# Fitting a minibinder to a Halococcus MarR regulator

How does a small protein hold on to a surface where oily side chains sit among charged ones? Covering the oily parts is favorable, but any charge covered along with them loses water and usually needs a polar partner in return. That is the problem posed by this site on a MarR family transcriptional regulator from Halococcus.

The target sequence: MSDVVELGVSLLANLDDDELDLATAIDRLETVTSDPHTTRTILDTAEKRGIIERADGRIRVRSGGFVRFERDVVTREGEFTCRRCGASITTGYFVQFDAGEHGPFGSSCIRKVIGRR

The starting minibinder, 92 residues long: NKEKEERELEKGKDVIDLAFIQSAAYYGSDVKKRVEFLRNLVKNPDKISDEEIKEKLGFSDFSLKRFKGRKPILAKFRDELLKHLDEIEAAN

The two are predicted to dock like this:
Amino acid sequence: MSDVVELGVSLLANLDDDELDLATAIDRLETVTSDPHTTRTILDTAEKRGIIERADGRIRVRSGGFVRFERDVVTREGEFTCRRCGASITTGYFVQFDAGEHGPFGSSCIRKVIGRR
Amino acid sequence: NKEKEERELEKGKDVIDLAFIQSAAYYGSDVKKRVEFLRNLVKNPDKISDEEIKEKLGFSDFSLKRFKGRKPILAKFRDELLKHLDEIEAAN
């Protein structure tokens, strides 16, 4: 609940993008939560804290942080379902935030969630 | 029963609020067109293709799948959500 909100805010604070459309931002947040109320709460909290600015269907990320793949992403072997695409995977990728760990993802999906090209 | 319906209606309103935000990807700041699209989506969901929903709300396939799972709530509270859209338009 508050842990999920903090995780979503951490995701926004650490995106590689300076600016992105709100639809893309919400798509990434939906890997954190399927609850539309929680998604709204994440956006409102991030804006209140000055992490993002919203204008005309876009957001600008005001945080100086970003995910460093080799430092902030760990892998684990197992049986997982990718949180973004729903595929069955045997190598799960997890991004580490101060607020907690977010994953699992396939390797291509985690790059899309954190804004890596 | 009554508390459950109130929670479901609130969820429906949250879905509409998010969709209004997401519609800015296609329509920009044009509040009237964004609300008109969402009114049509609520009134006549069978007349709007998956491709149009993706385009107008800026959805990935992932987000579209989630949105389609929310459609029963939108249908259940159609009239209440159309009123909510009137409120969104007046406020923006």
């Amino acid at each position: 609940m508050s842990d999920v909100v903090e995780l979503g805010v951490s995701l926004l604070a650490n995106l590689d993008d300076d600016e992105l459309d709100l639809a893309t931002a919400i798509d990434r947040l939906e890997t954190v939560t399927s609850d539309p109320h929680t998604t709204r709460t994440i956006l409102d909290t991030a804006e209140k804290r000055g992490i993002i600015e919203r204008a005309d269907g876009r957001i600008r990320v005001r945080s100086g942080g970003f995910v460093r793949f080799e430092r902030d992403v760990v892998t684990r072997e197992g049986e997982f379902t990718c949180r973004r695409c729903g595929a069955s995977i045997t190598t799960g990728y997890f991004v580490q935030f101060d607020a907690g760990e977010h994953g699992p993802f396939g390797s291509s999906c985690i790059r899309k969630v954190i804004g890596r090209r | 029963n009554k508390e459950k319906e109130e929670r479901e209606l609130e969820k429906g309103k949250d879905v509409i609020d998010l969709a209004f935000i997401q519609s800015a990807a296609y329509y920009g700041s044009d509040v009237k067109k964004r609300v008109e699209f969402l009114r049509n989506l609520v009134k006549n969901p069978d007349k709007i293709s998956d491709e149009e929903i993706k385009e107008k709300l800026g959805f990935s396939d992932f987000s579209l799948k989630r949105f389609k799972g929310r459609k029963p709530i939108l249908a259940k509270f159609r009239d209440e959500l159309l009123k909510h859209l009137d409120e969104i338009e007046a406020a923006n």

All structures and binding changes here come from computer prediction, not from experiments. Each step makes one or two replacements in the working design, the best binder so far. Residues belong to the binder unless marked as the target's.

## Step 1: D to E at position 17, S to N at position 29

Together, these replacements are predicted to tighten binding, and both enter the working design. In helix 1, D17 forms a salt bridge with target R40, whereas the longer E17 simply rests against it. In a loop, S29 hardly reaches target D56, but N29 hydrogen-bonds to it. That bond may account for the gain, though neither replacement is tested alone.

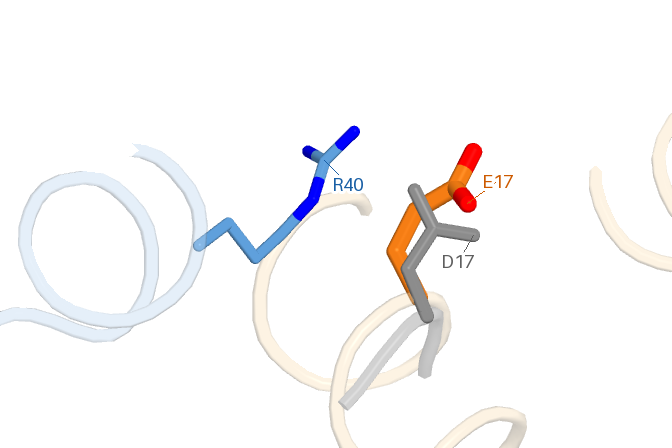
D to E at position 17 beside target R40, with the old side chain gray, the new one orange and the target blue. Only one of the repeated predictions is pictured each time, with dashes for its possible hydrogen bonds; the text goes by what most predictions agree on, which may be fewer bonds.

## Step 2: E to I at position 17

With isoleucine here, predicted affinity is far lower, so E17 stays. Glutamate lies against target R40, while the variant has no reliable placement on the target. A branched hydrocarbon is probably a poor substitute for an acid beside arginine's positive charge.

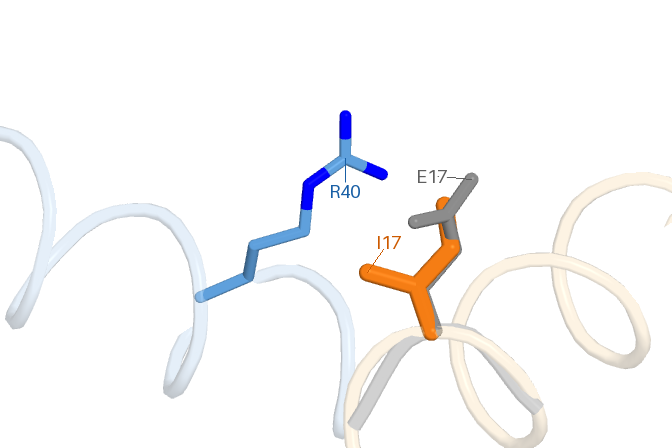
E to I at position 17, next to target R40.

## Step 3: D to W at position 14, E to Q at position 17

This pair is expected to hurt badly and is dropped. In the working design, D14 of helix 1 touches target P36 and H37 and pairs with target R40, which E17 also contacts. The variant's binding geometry is uncertain. Removing both acids near that arginine is a plausible cause, but so is tryptophan's bulk.

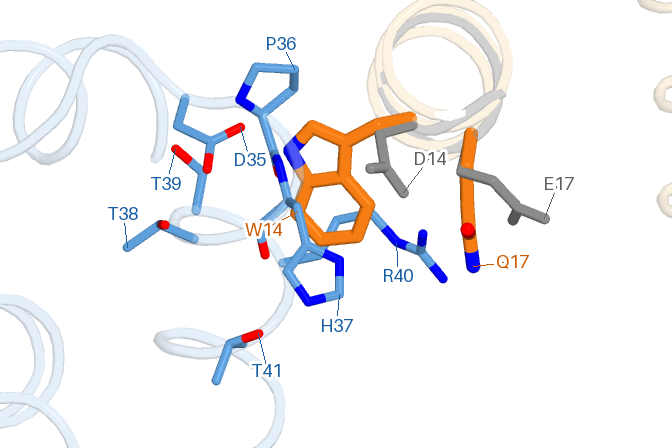
D to W at position 14 and E to Q at position 17, overlaid on the earlier design's pose near target P36, H37 and R40.

## Step 4: Q to L at position 22

The leucine variant is predicted to bind much more weakly and is set aside. Q22, in helix 1, leans on target I26, so an oily replacement looks reasonable, yet no dependable complex emerges. The original contact does not explain the loss.

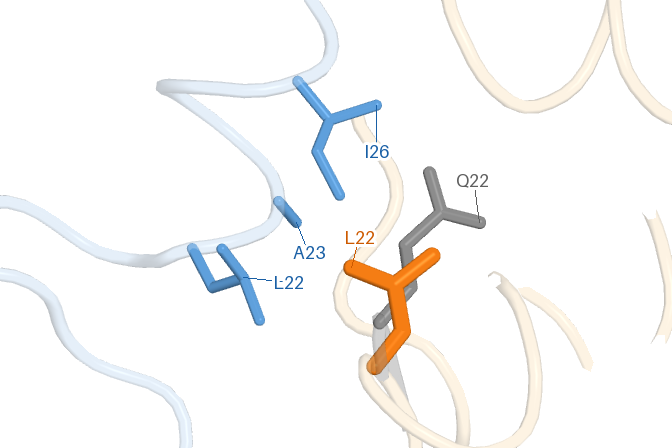
Q to L at position 22, with target L22, A23 and I26.

## Step 5: A to R at position 24

Arginine lowers predicted affinity sharply, and alanine remains. A24, in helix 1, only grazes G57 in a target loop. Although target D56 offers an opposite charge nearby, the variant cannot be placed with confidence. There may be too little room for so long a side chain.

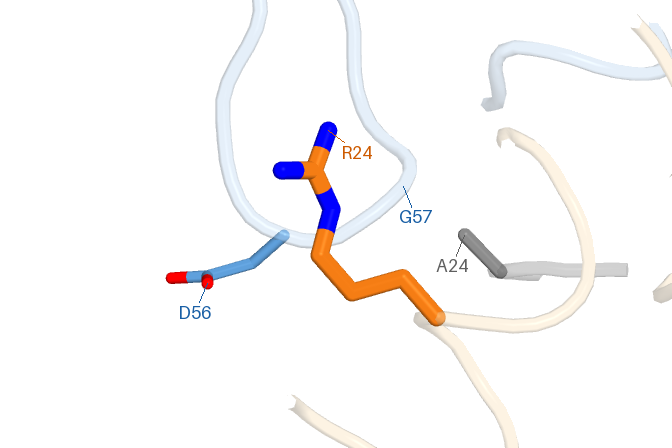
A to R at position 24, near target D56 and G57.

## Step 6: F to I at position 62

Much weaker binding is predicted for isoleucine, so the working design is unchanged. F62, in helix 4, lies against target E30, T31 and R84, while the variant finds no convincing bound arrangement. Isoleucine may lack the reach for this polar patch, or its branching may suit the helix poorly.

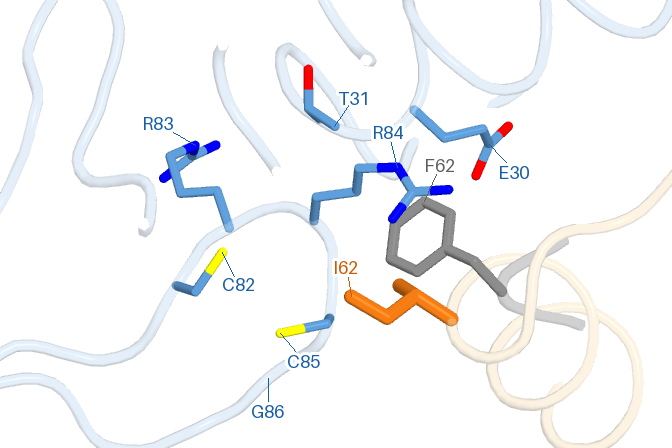
F to I at position 62, with target residues including E30, T31 and R84.

## Step 7: A to V at position 24

Valine is expected to hurt severely and is not kept. Alanine's glancing contact with target G57 gives way to an uncertain complex. Since valine adds just two carbons, this result and the arginine result suggest little tolerance for bulk, though valine's weaker preference for helices could also matter.

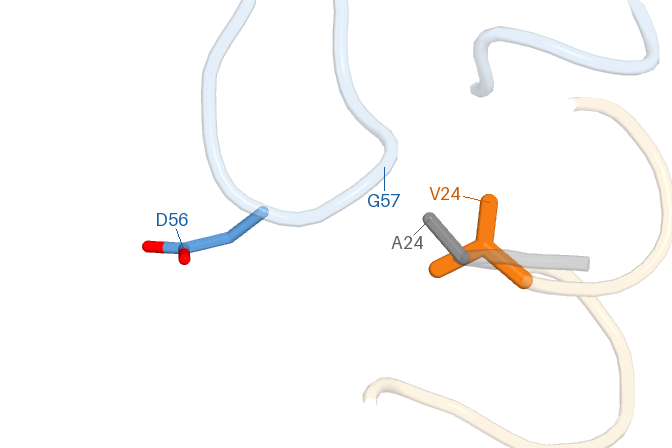
A to V at position 24, beside target D56 and G57.

## Step 8: I to E at position 21

With glutamate, the binder is predicted to bind far more tightly, and E21 joins the working design. I21, in helix 1, touches target L22. E21 preserves that contact and adds a salt bridge to R54 on a target strand. Glutamate seems to suit this boundary, offering carbon atoms to the leucine and a charged tip to the arginine.

Other contacts shift too. D14 and L18 gain packing against target R40, and Q22 against target L22, while N29 loses its hydrogen bond to target D56. The benefit may therefore extend beyond one charge pair.

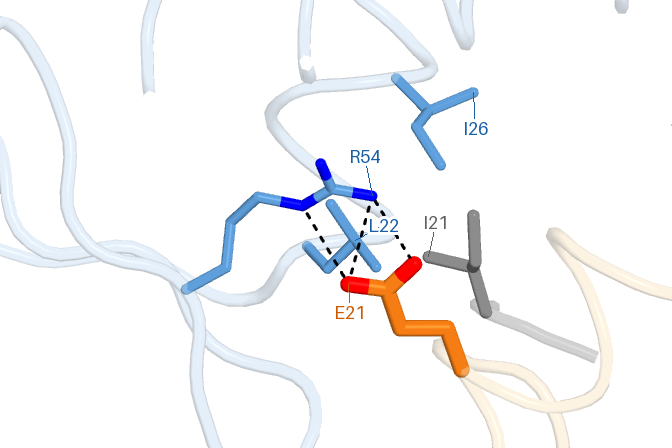
I to E at position 21, among target L22, I26 and R54.

## Step 9: V to Y at position 15, S to Y at position 63

The two tyrosines leave predicted affinity about where it was, and neither is adopted. Y15, in helix 1, touches target P36 as valine does. In helix 4, Y63 trades serine's hydrogen bonds to target D27 and E30 for packing against target I26 and E30. Nearby, R66 switches from a backbone hydrogen bond to a salt bridge with target E30. Gains and losses may cancel.

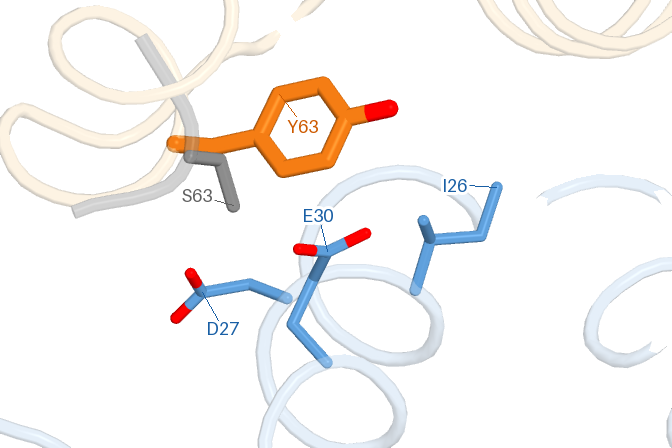
S to Y at position 63, with target I26, D27 and E30.

## Step 10: A to W at position 25, R to F at position 70

This variant is predicted to bind more weakly and is discarded. A25, in helix 1, skims target D56 and G57, whereas W25 meets target D21. In helix 4, F70 touches target P36 but gives up arginine's salt bridge to target E30 and hydrogen bond to the backbone of target S34. L18 also loses contact with target I26. The lost polar bonds may outweigh the new packing, but either replacement could be responsible.

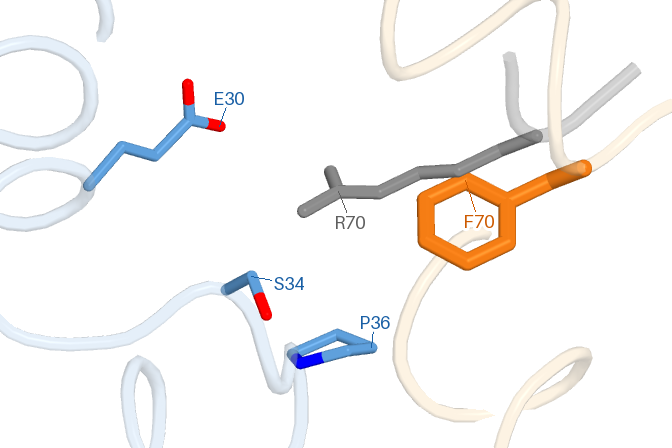
R to F at position 70, near target E30, S34 and P36.

## Step 11: A to S at position 24

Serine makes little difference to predicted binding, so A24 stays. By now alanine rests against target D56, and serine does the same. Set beside valine and arginine, this suggests that small size matters here, although those were tried in an earlier working design.

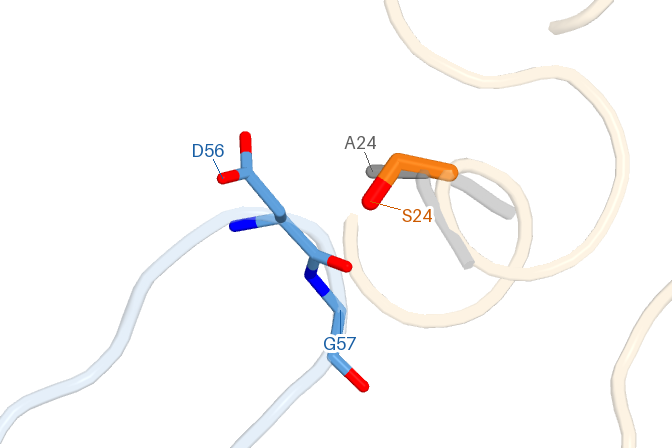
A to S at position 24, alongside target D56 and G57.

## Step 12: L to W at position 18

Predicted affinity falls steeply with tryptophan, and leucine is retained. From helix 1, L18 nestles among target I26, P36, T39 and R40. The variant yields no trustworthy pose, perhaps because a double ring overfills a space that leucine already fits.

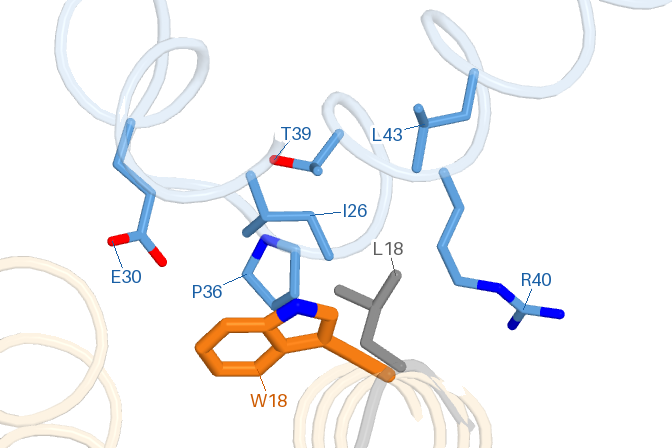
L to W at position 18, overlaid on the earlier design's pose among target I26, P36, T39 and R40.

## Step 13: F to R at position 62

Arginine is expected to help, and it is carried forward. F62 contacts target E30 and R84, while R62 keeps only the latter, bringing two positive charges close together. Meanwhile, R66 exchanges its backbone hydrogen bond with target E30 for a salt bridge. Arginines can stack, and nearby target acids might offset the repulsion, but the contacts do not clearly explain the gain.

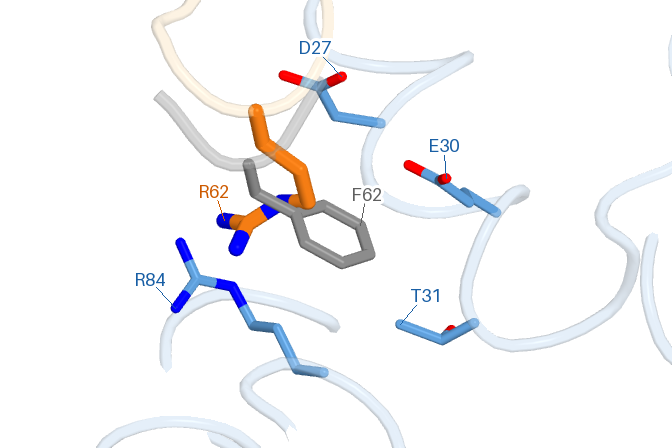
F to R at position 62, with target D27, E30, T31 and R84.

## Step 14: D to L at position 14

Leucine is predicted to weaken binding greatly, so D14 remains. L14 still touches target P36, H37 and R40, but cannot form aspartate's salt bridge to that arginine. E17 also loses contact with target R40, and L18 with target P36 and T39. The charge pair probably helps seat this whole stretch of helix.

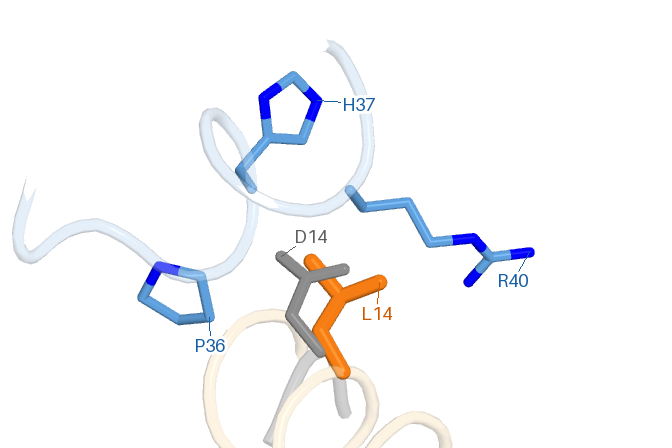
D to L at position 14, facing target P36, H37 and R40.

## Step 15: R to K at position 7, I to L at position 53

Predicted affinity is essentially unchanged, and the pair is left out. Neither position 7 in helix 1 nor position 53 in helix 3 makes a consistent target contact, before or after. Both replacements also conserve side-chain chemistry, which fits the neutral result.

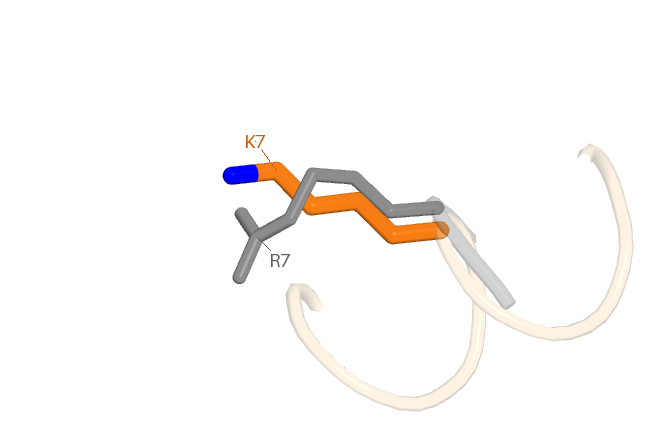
R to K at position 7, with no target residue close enough to draw.

## Step 16: R to Y at position 62

With tyrosine, the design is predicted to bind more weakly, so R62 stays. Y62 keeps the contact with target R84, removes the like-charge pairing, hydrogen-bonds to that residue's backbone and touches target D27. A25 also gains contact with target G57. These changes look favorable and leave the decline unexplained.

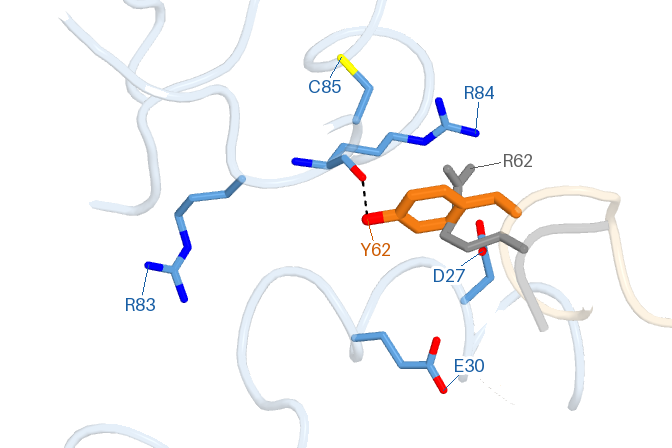
R to Y at position 62, with target residues including D27, E30 and R84.

## The final design and what this target wants

The best design comes from step 13 and is predicted to bind far more tightly than the start, in a confidently modelled complex. It carries D to E at position 17, I to E at position 21, S to N at position 29 and F to R at position 62.

Its sequence: NKEKEERELEKGKDVIELAFEQSAAYYGNDVKKRVEFLRNLVKNPDKISDEEIKEKLGFSDRSLKRFKGRKPILAKFRDELLKHLDEIEAAN

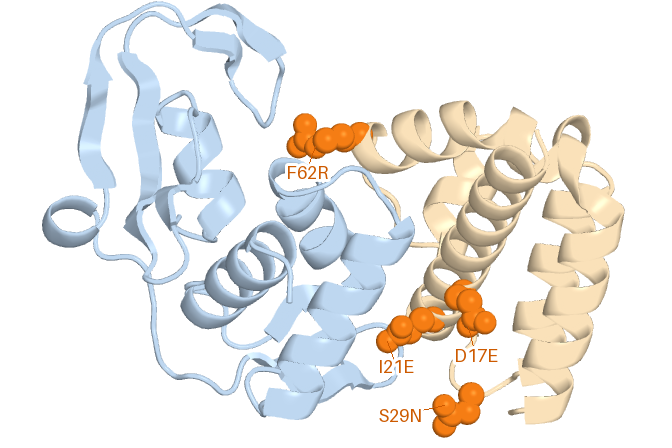
The final complex, with the target pale blue, the binder pale orange and side chains that differ from the start as orange spheres.

Along helix 1, the predictions favor acids facing the target's arginines. D14 and E17 both form salt bridges with target R40 in the final model, and E21 pairs with target R54. Between them, position 18 favors leucine over a bulky ring. Glutamine is preferred to leucine at position 22, and position 24 suits a small residue, alanine or serine. K11 and V15 cover target P36.

Around helix 4, the predictions favor a polar face. S60 and S63 hydrogen-bond to target D27, R66 pairs with target E30, and R70 reaches the backbone of target S34, though none is tested alone. At position 62, arginine fares best of the residues tried.

The modelled results argue against removing the acids near target R40, crowding positions 18 and 24, or assuming that an oilier side chain will grip better. They favor packing that comes with well-placed charge.